# Editing a minibinder against a Vibrio SgrR family transcriptional regulator

Target sequence: MSDLTLLRYYTRLTVLGVGQEIKVSLTQVAECLFTSPRHARNLVAKMQQQGWLKWQPKVGRNQRSILRLNLDLDTIKQTLAKEQILAGKYEKALTILDNDEVVFGRLLQSTSGASIPNQL

Starting binder sequence: SLKANLLRQAIIDHFEDDGEMTDEDIEVYAKYDGAEEAVEKAIEYAKKNGEEDLLYYLNKIKERIAQ

Backbone model:
Amino acid sequence: MSDLTLLRYYTRLTVLGVGQEIKVSLTQVAECLFTSPRHARNLVAKMQQQGWLKWQPKVGRNQRSILRLNLDLDTIKQTLAKEQILAGKYEKALTILDNDEVVFGRLLQSTSGASIPNQL
Amino acid sequence: SLKANLLRQAIIDHFEDDGEMTDEDIEVYAKYDGAEEAVEKAIEYAKKNGEEDLLYYLNKIKERIAQ
């Protein structure tokens, strides 16, 4: 269950782009995740521990943190599903592969692109 | 609305991740645009699925919205 929930959070974060370093604040990350900055910090730490992203918090005024999403969504889905299959948990593997992104996908379609959710 | 549906799922996801919410978390959710509709939808979900602990936090968010 926690892996699927974390996958949904990563999915929301992918509107920021995958593979490139970007300068963002924790507040902007929290807005993309629809959560509090406190919770977003914990989520980013969990995703980094899994190797899904790299987060470099900046200390100092006039600086923003650097975020890079390392893996596309399909790669993460296949990795998680493979781990469940190797553990004999085939029903969990199917749930991971079928992760429903309909709500997020509808938002992307209605905004006609990569609009950041903070405009909602 | 789409905002309310996204927020509803995000509140449920937060509880599934942490199992709790701080007073600061409740304050943040209460102030999101679409919070009233999202919380009502999440309450329906919580009641249908017997999620009593989640319902406790949803009622706290609802109280904060009313303030």

All structures and binding effects were predicted computationally, not measured.

## D17→V and Y29→N

In the D17→V/Y29→N variant, predicted recognition of the target was far poorer, and no reliable pose emerged. In the parent sequence, binder D17 hydrogen-bonded to target H39 and formed a salt bridge with target K46, while binder Y29 packed against and hydrogen-bonded to target T35. Valine lacks the charge and asparagine the ring, so either edit could have been responsible.

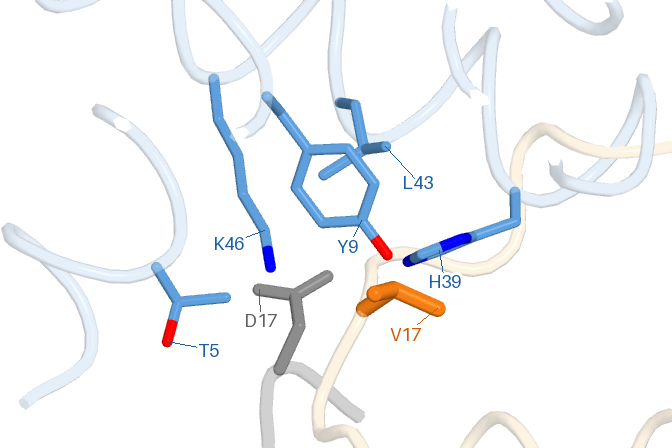
D17→V laid onto the parent pose, with the old side chain gray, the new one orange and target residues, including H39 and K46, blue. These views use one predicted model apiece and draw its polar contacts as dashes; only those that persist from model to model count as bonds in the text.

## N5→S and Y29→R

Modelling placed N5→S/Y29→R far below the parent sequence, with no dependable pose. Binder N5 had made no stable target contact, so suspicion fell on Y29→R. Arginine can donate hydrogen bonds, but may have been a poor substitute for a rigid ring against target T35.

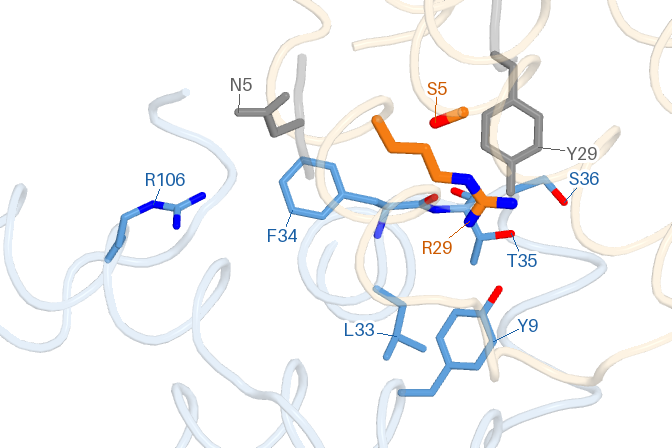
N5→S and Y29→R laid onto the parent pose, with target F34, T35 and S36.

## D17→E and D25→E

The D17→E/D25→E form was predicted to grip the target far less tightly and could not be placed reliably. Binder D25 had hydrogen-bonded to target S36 and paired with target R38. Both edits kept the charge but added a methylene, suggesting that reach mattered at one position at least.

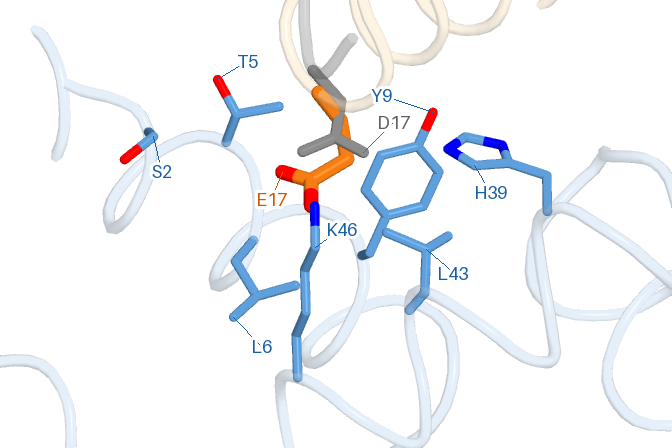
D17→E with target Y9, H39 and K46.

## H14→Y and D17→F

With H14→Y and D17→F, the modelled association deteriorated sharply, leaving the pose uncertain. Binder H14 had hydrogen-bonded to target T35 and, through backbone, to target Y9, and had rested against target H39. Two larger rings may have crowded this patch, and phenylalanine could not pair with target K46.

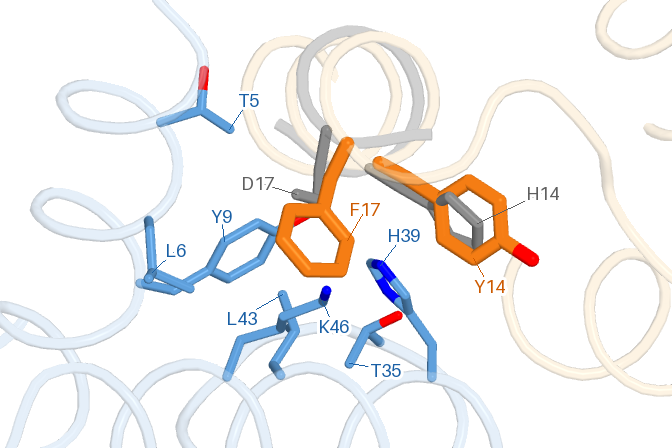
H14→Y and D17→F with target Y9, T35, H39 and K46.

## L2→E, H14→D and Y32→K

On this prediction, L2→E, H14→D and Y32→K made binding much weaker, with no credible pose. Binder L2 had only grazed the target, whereas H14 had several contacts and loop residue Y32 lay against target F34 and hydrogen-bonded to the target T35 backbone. Lysine removed that aromatic pairing, but the three effects could not be separated.

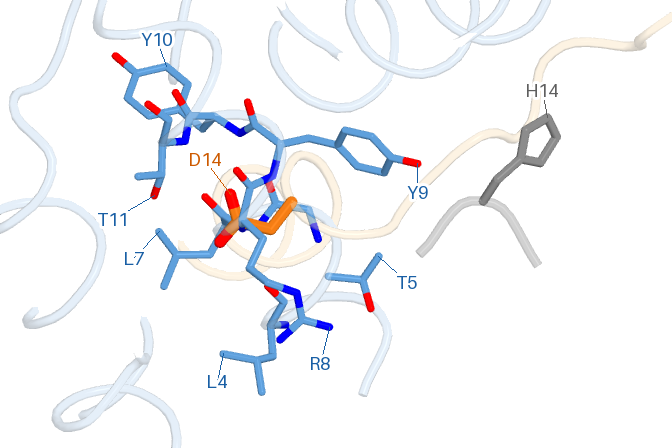
H14→D laid onto the parent pose, with target T5, R8 and Y9.

## K3→L and D25→W

The K3→L/D25→W variant's computed affinity was far lower than that of the parent sequence, and its pose was unresolved. Binder K3 had merely brushed target Q119. The likelier cause was a bulky, neutral tryptophan replacing the acid that had engaged target S36 and R38.

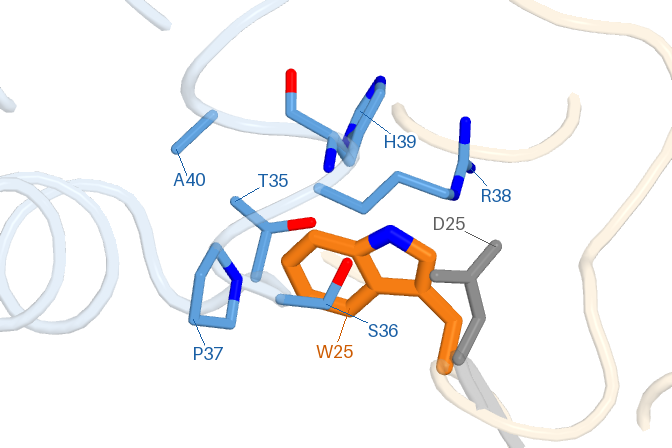
D25→W laid onto the parent pose, with target S36, P37 and R38.

## Q9→M, D13→L and Y32→G

In the Q9→M/D13→L/Y32→G variant, predicted recognition was much poorer, without a reliable pose. Binder Q9 had been peripheral, but D13 had formed salt bridges with target R8 and R12 and packed against target T5 and Y9. Leucine offered no polar group, and glycine left no side chain to meet target F34. Either loss may have been costly.

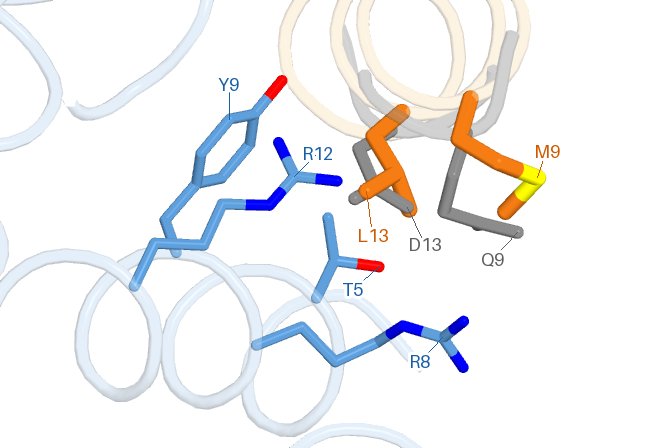
Q9→M and D13→L with target T5, R8, Y9 and R12.

## L6→S and D13→E

The calculation put L6→S/D13→E below the parent sequence. Binder L6 had packed against target F34, F104 and L107, of which serine reached only F34. Binder E13 kept both salt bridges and the contact with target Y9, but lost target T5. Reduced nonpolar packing was a plausible cause.

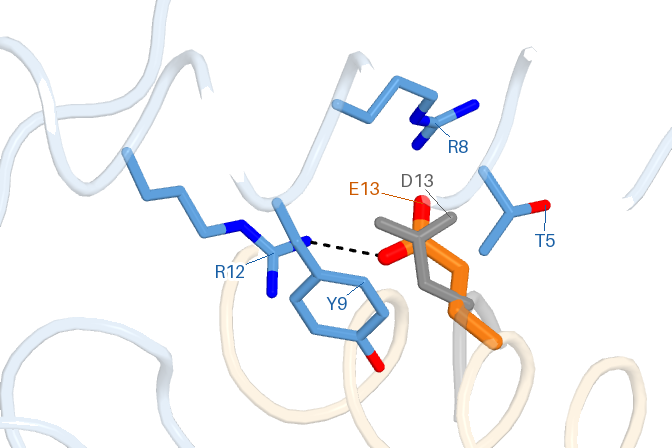
D13→E with target T5, R8, Y9 and R12.

## Q9→N, E16→W and D25→E

The Q9→N/E16→W/D25→E form gripped the target less tightly in the model. Binder N9 remained marginal, and W16 lost the hydrogen bond to target T5. Binder E25 still paired with target R38 but packed against target S36 instead of hydrogen-bonding to it.

The pose shifted. Binder L2 and L7 gained packing, while D13 traded target T5 and both salt bridges for a hydrogen bond to target Y9. No single cause stood out.

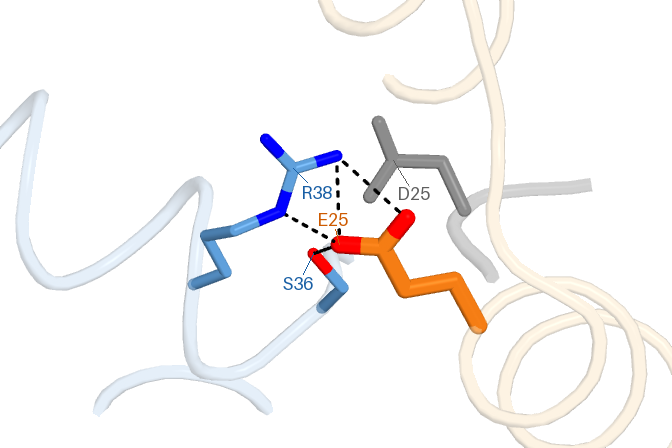
D25→E with target S36 and R38.

## K3→N and D25→Q

With K3→N and D25→Q, predicted association worsened greatly, and no trustworthy pose remained. Glutamine can hydrogen-bond but cannot form a salt bridge with target R38. Since binder K3 had scarcely met the target, the lost charge at position 25 was the more probable explanation.

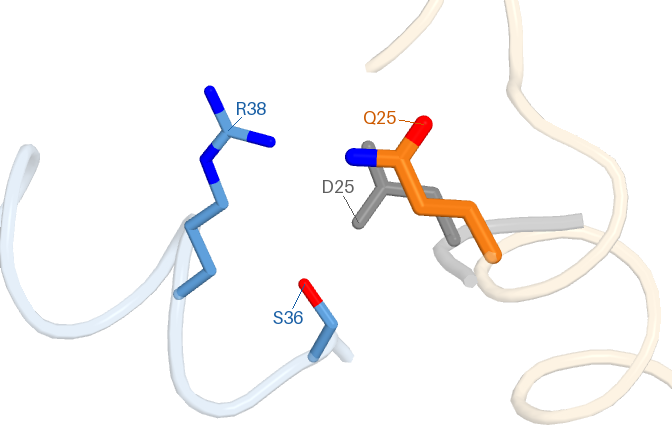
D25→Q with target S36 and R38.

## H14→D and D25→E

On this prediction, H14→D with D25→E made binding stronger, and the variant became the parent sequence. Binder D14 stayed against target H39 and hydrogen-bonded to target S36, replacing the bonds to target Y9 and T35. Binder E25 kept its bonds to target S36 and R38 and added packing against both.

As the pose shifted, binder L6 gained target R12, and A10 left target F34. Binder D13 exchanged target T5 and R8 for packing on target M1 and a hydrogen bond to target Y9. Both edits had appeared in weaker variants, so they may have complemented each other or been masked earlier by other edits.

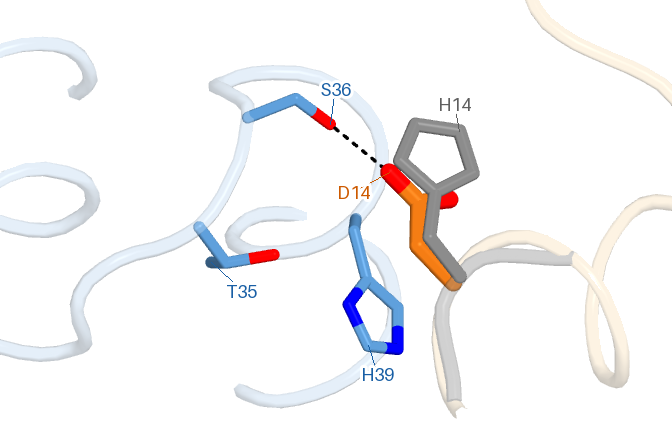
H14→D with target T35, S36 and H39, the old binder laid onto the new pose.

## K3→L and Y32→K

The K3→L/Y32→K variant's predicted affinity was far lower than that of the new parent sequence, with no settled pose. Binder K3 had come to lie against target F34 and L107, a surface that should accept leucine. Y32→K was more suspect, removing the ring beside target F34 and the hydroxyl available to the target backbone at A30 and T35.

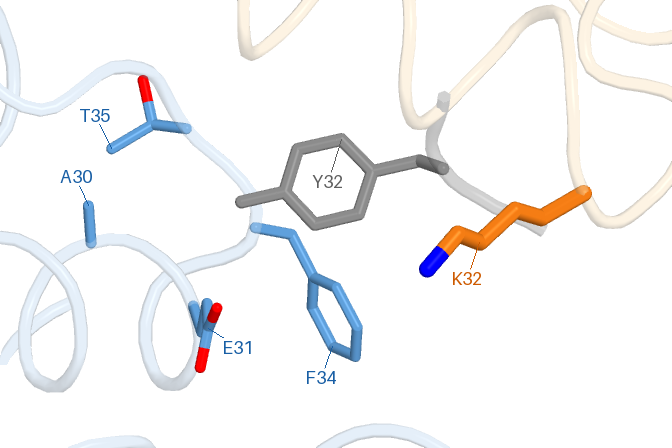
Y32→K laid onto the parent pose, with target A30, F34 and T35.

## L7→F, D18→E and E25→Q

In the L7→F/D18→E/E25→Q variant, modelled recognition was poorer. Binder F7, like leucine, only grazed target F34. Binder E18 and Q25 both lost salt bridges to target R38, although Q25 hydrogen-bonded to it. Target S36 lost its hydrogen bonds to binder positions 14 and 25 while gaining packing from binder V28. The result again suggested a preference for an acid at position 25.

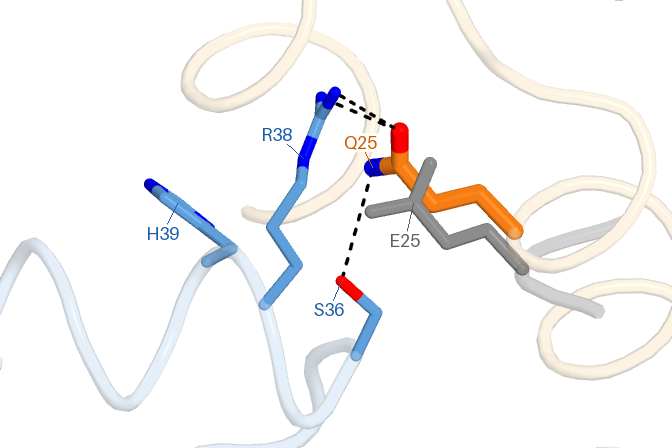
E25→Q with target S36, R38 and H39.

## D17→S and Y32→P

Prediction ranked D17→S/Y32→P far below the parent sequence and gave no firm pose. Binder D17 had contacted target H39, N42 and K46, and serine was shorter and uncharged. Proline removed the tyrosine that met target F34 and may also have distorted the binder's loop.

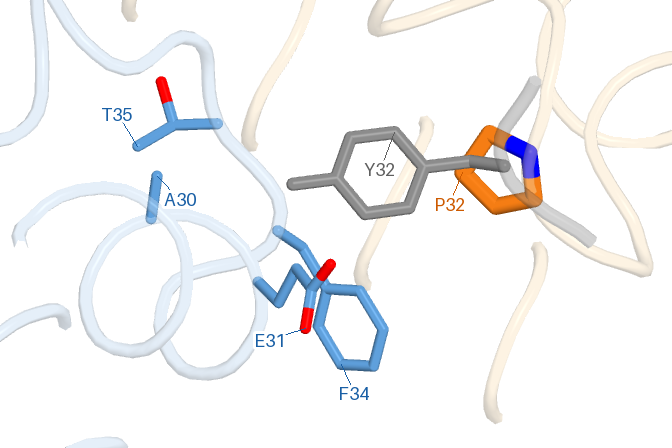
Y32→P with target A30, F34 and T35.

## D14→L and Y29→Q

The D14→L/Y29→Q form was expected to grip far less tightly, and its placement was uncertain. Leucine could not reproduce binder D14's hydrogen bond to target S36. Binder Y29 had packed against and hydrogen-bonded to both target T35 and S36, a dual role that flexible glutamine probably filled poorly.

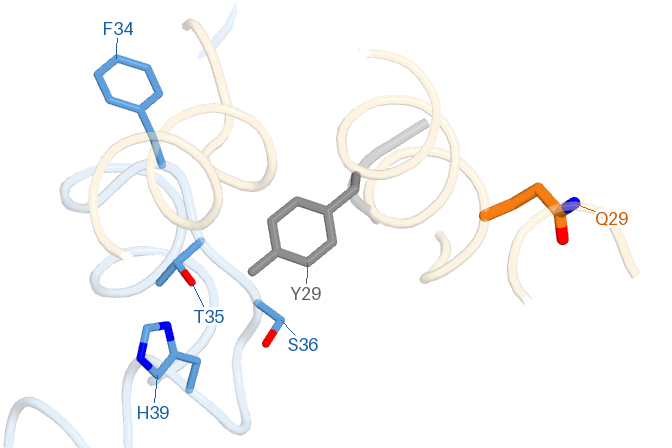
Y29→Q laid onto the parent pose, with target T35, S36 and H39.

## K3→L and N5→D

With K3→L and N5→D, the computed association improved, and both edits were carried forward. Binder L3 packed against target F34, though no longer against target L107, and binder Y32 gained packing on target T35. Position 5 still made no stable contact. Leucine may have suited the nonpolar surface better than lysine, but the contacts did not fully explain the gain. The result also pointed to Y32→K as the liability in the earlier K3→L/Y32→K variant.

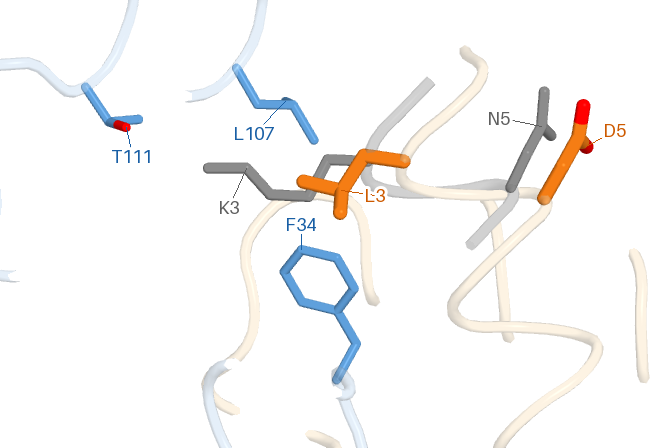
K3→L and N5→D with target F34, L107 and T111.

## D13→S and Y29→E

On this prediction, D13→S with Y29→E made binding far weaker, without a dependable pose. Binder D13 had packed against target M1 and Y9 and hydrogen-bonded to the latter, contacts possibly beyond serine's reach. Glutamate replaced the ring against target T35 and S36 with a flexible charge, and either edit could have accounted for the loss.

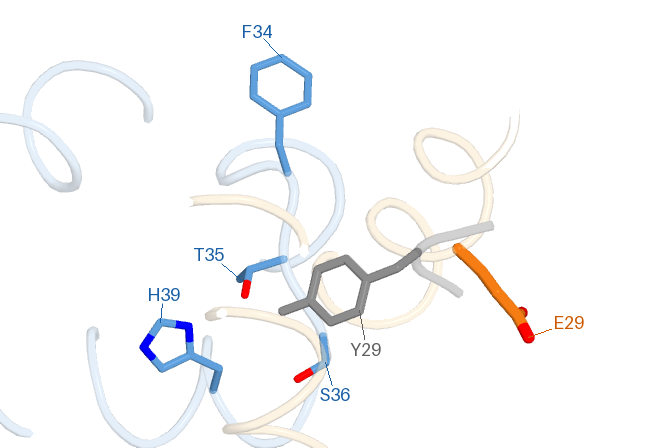
Y29→E laid onto the parent pose, with target T35, S36 and H39.

## L2→E, D18→N and V28→I

The L2→E/D18→N/V28→I variant's predicted affinity was higher than that of the parent sequence, and all three edits were kept. Binder E2 retained packing on target V103 and added a salt bridge to target R106. Binder N18 stayed against target R38, trading that salt bridge for a hydrogen bond to target N42. The larger I28 packed against target P37, which valine had only brushed, and binder D17 gained packing on target H39. Each edit added a contact, but none was tested alone.

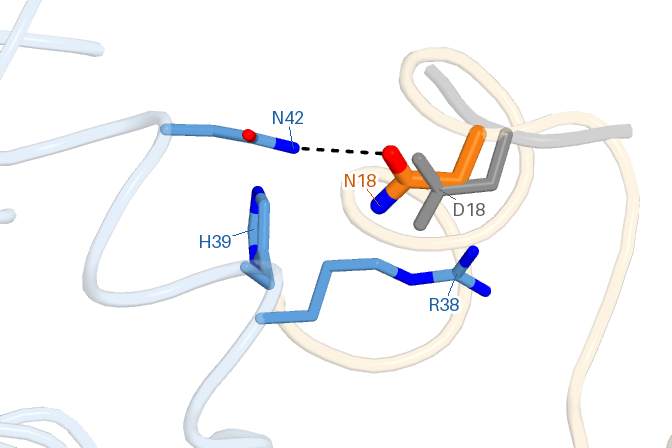
D18→N with target R38, H39 and N42.

## Final design and target preferences

The best design carried L2→E, K3→L, N5→D, H14→D, D18→N, D25→E and V28→I. Its predicted binding was far better than that of the starting binder, and its interface was modelled with confidence.

Final binder sequence: SELADLLRQAIIDDFEDNGEMTDEEIEIYAKYDGAEEAVEKAIEYAKKNGEEDLLYYLNKIKERIAQ

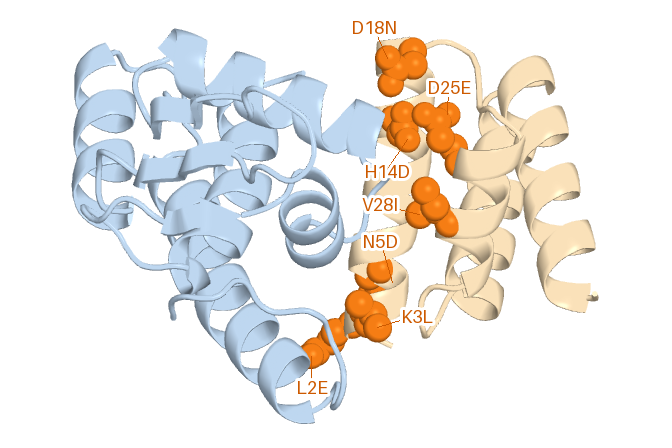
The final complex, with the target pale blue, the binder pale orange and side chains that differ from the start as orange spheres.

The predictions favored an interface centered on target F34 to H39, although paired and triple edits left each position's role an inference. Target F34 called for nonpolar partners, supplied by binder L3, L6 and L7, and target P37 accepted I28. Binder Y29 and Y32 combined ring packing with hydrogen bonds around the target F34–S36 loop, and every variant replacing either was predicted to be far weaker.

Around this core, the predictions favored acids of particular lengths in the binder: aspartate at 13 for target Y9, at 14 for target S36 and at 17 for target H39 and K46, and glutamate at 25 for target R38 and at 2 for target R106. Neutral N18 suited target N42, while binder E20 provided another salt bridge to target R38. The changes to avoid, on these predictions, were replacing either tyrosine, D13 or D17, shrinking L6 to serine, placing tyrosine or leucine at 14, and removing the charge at 25.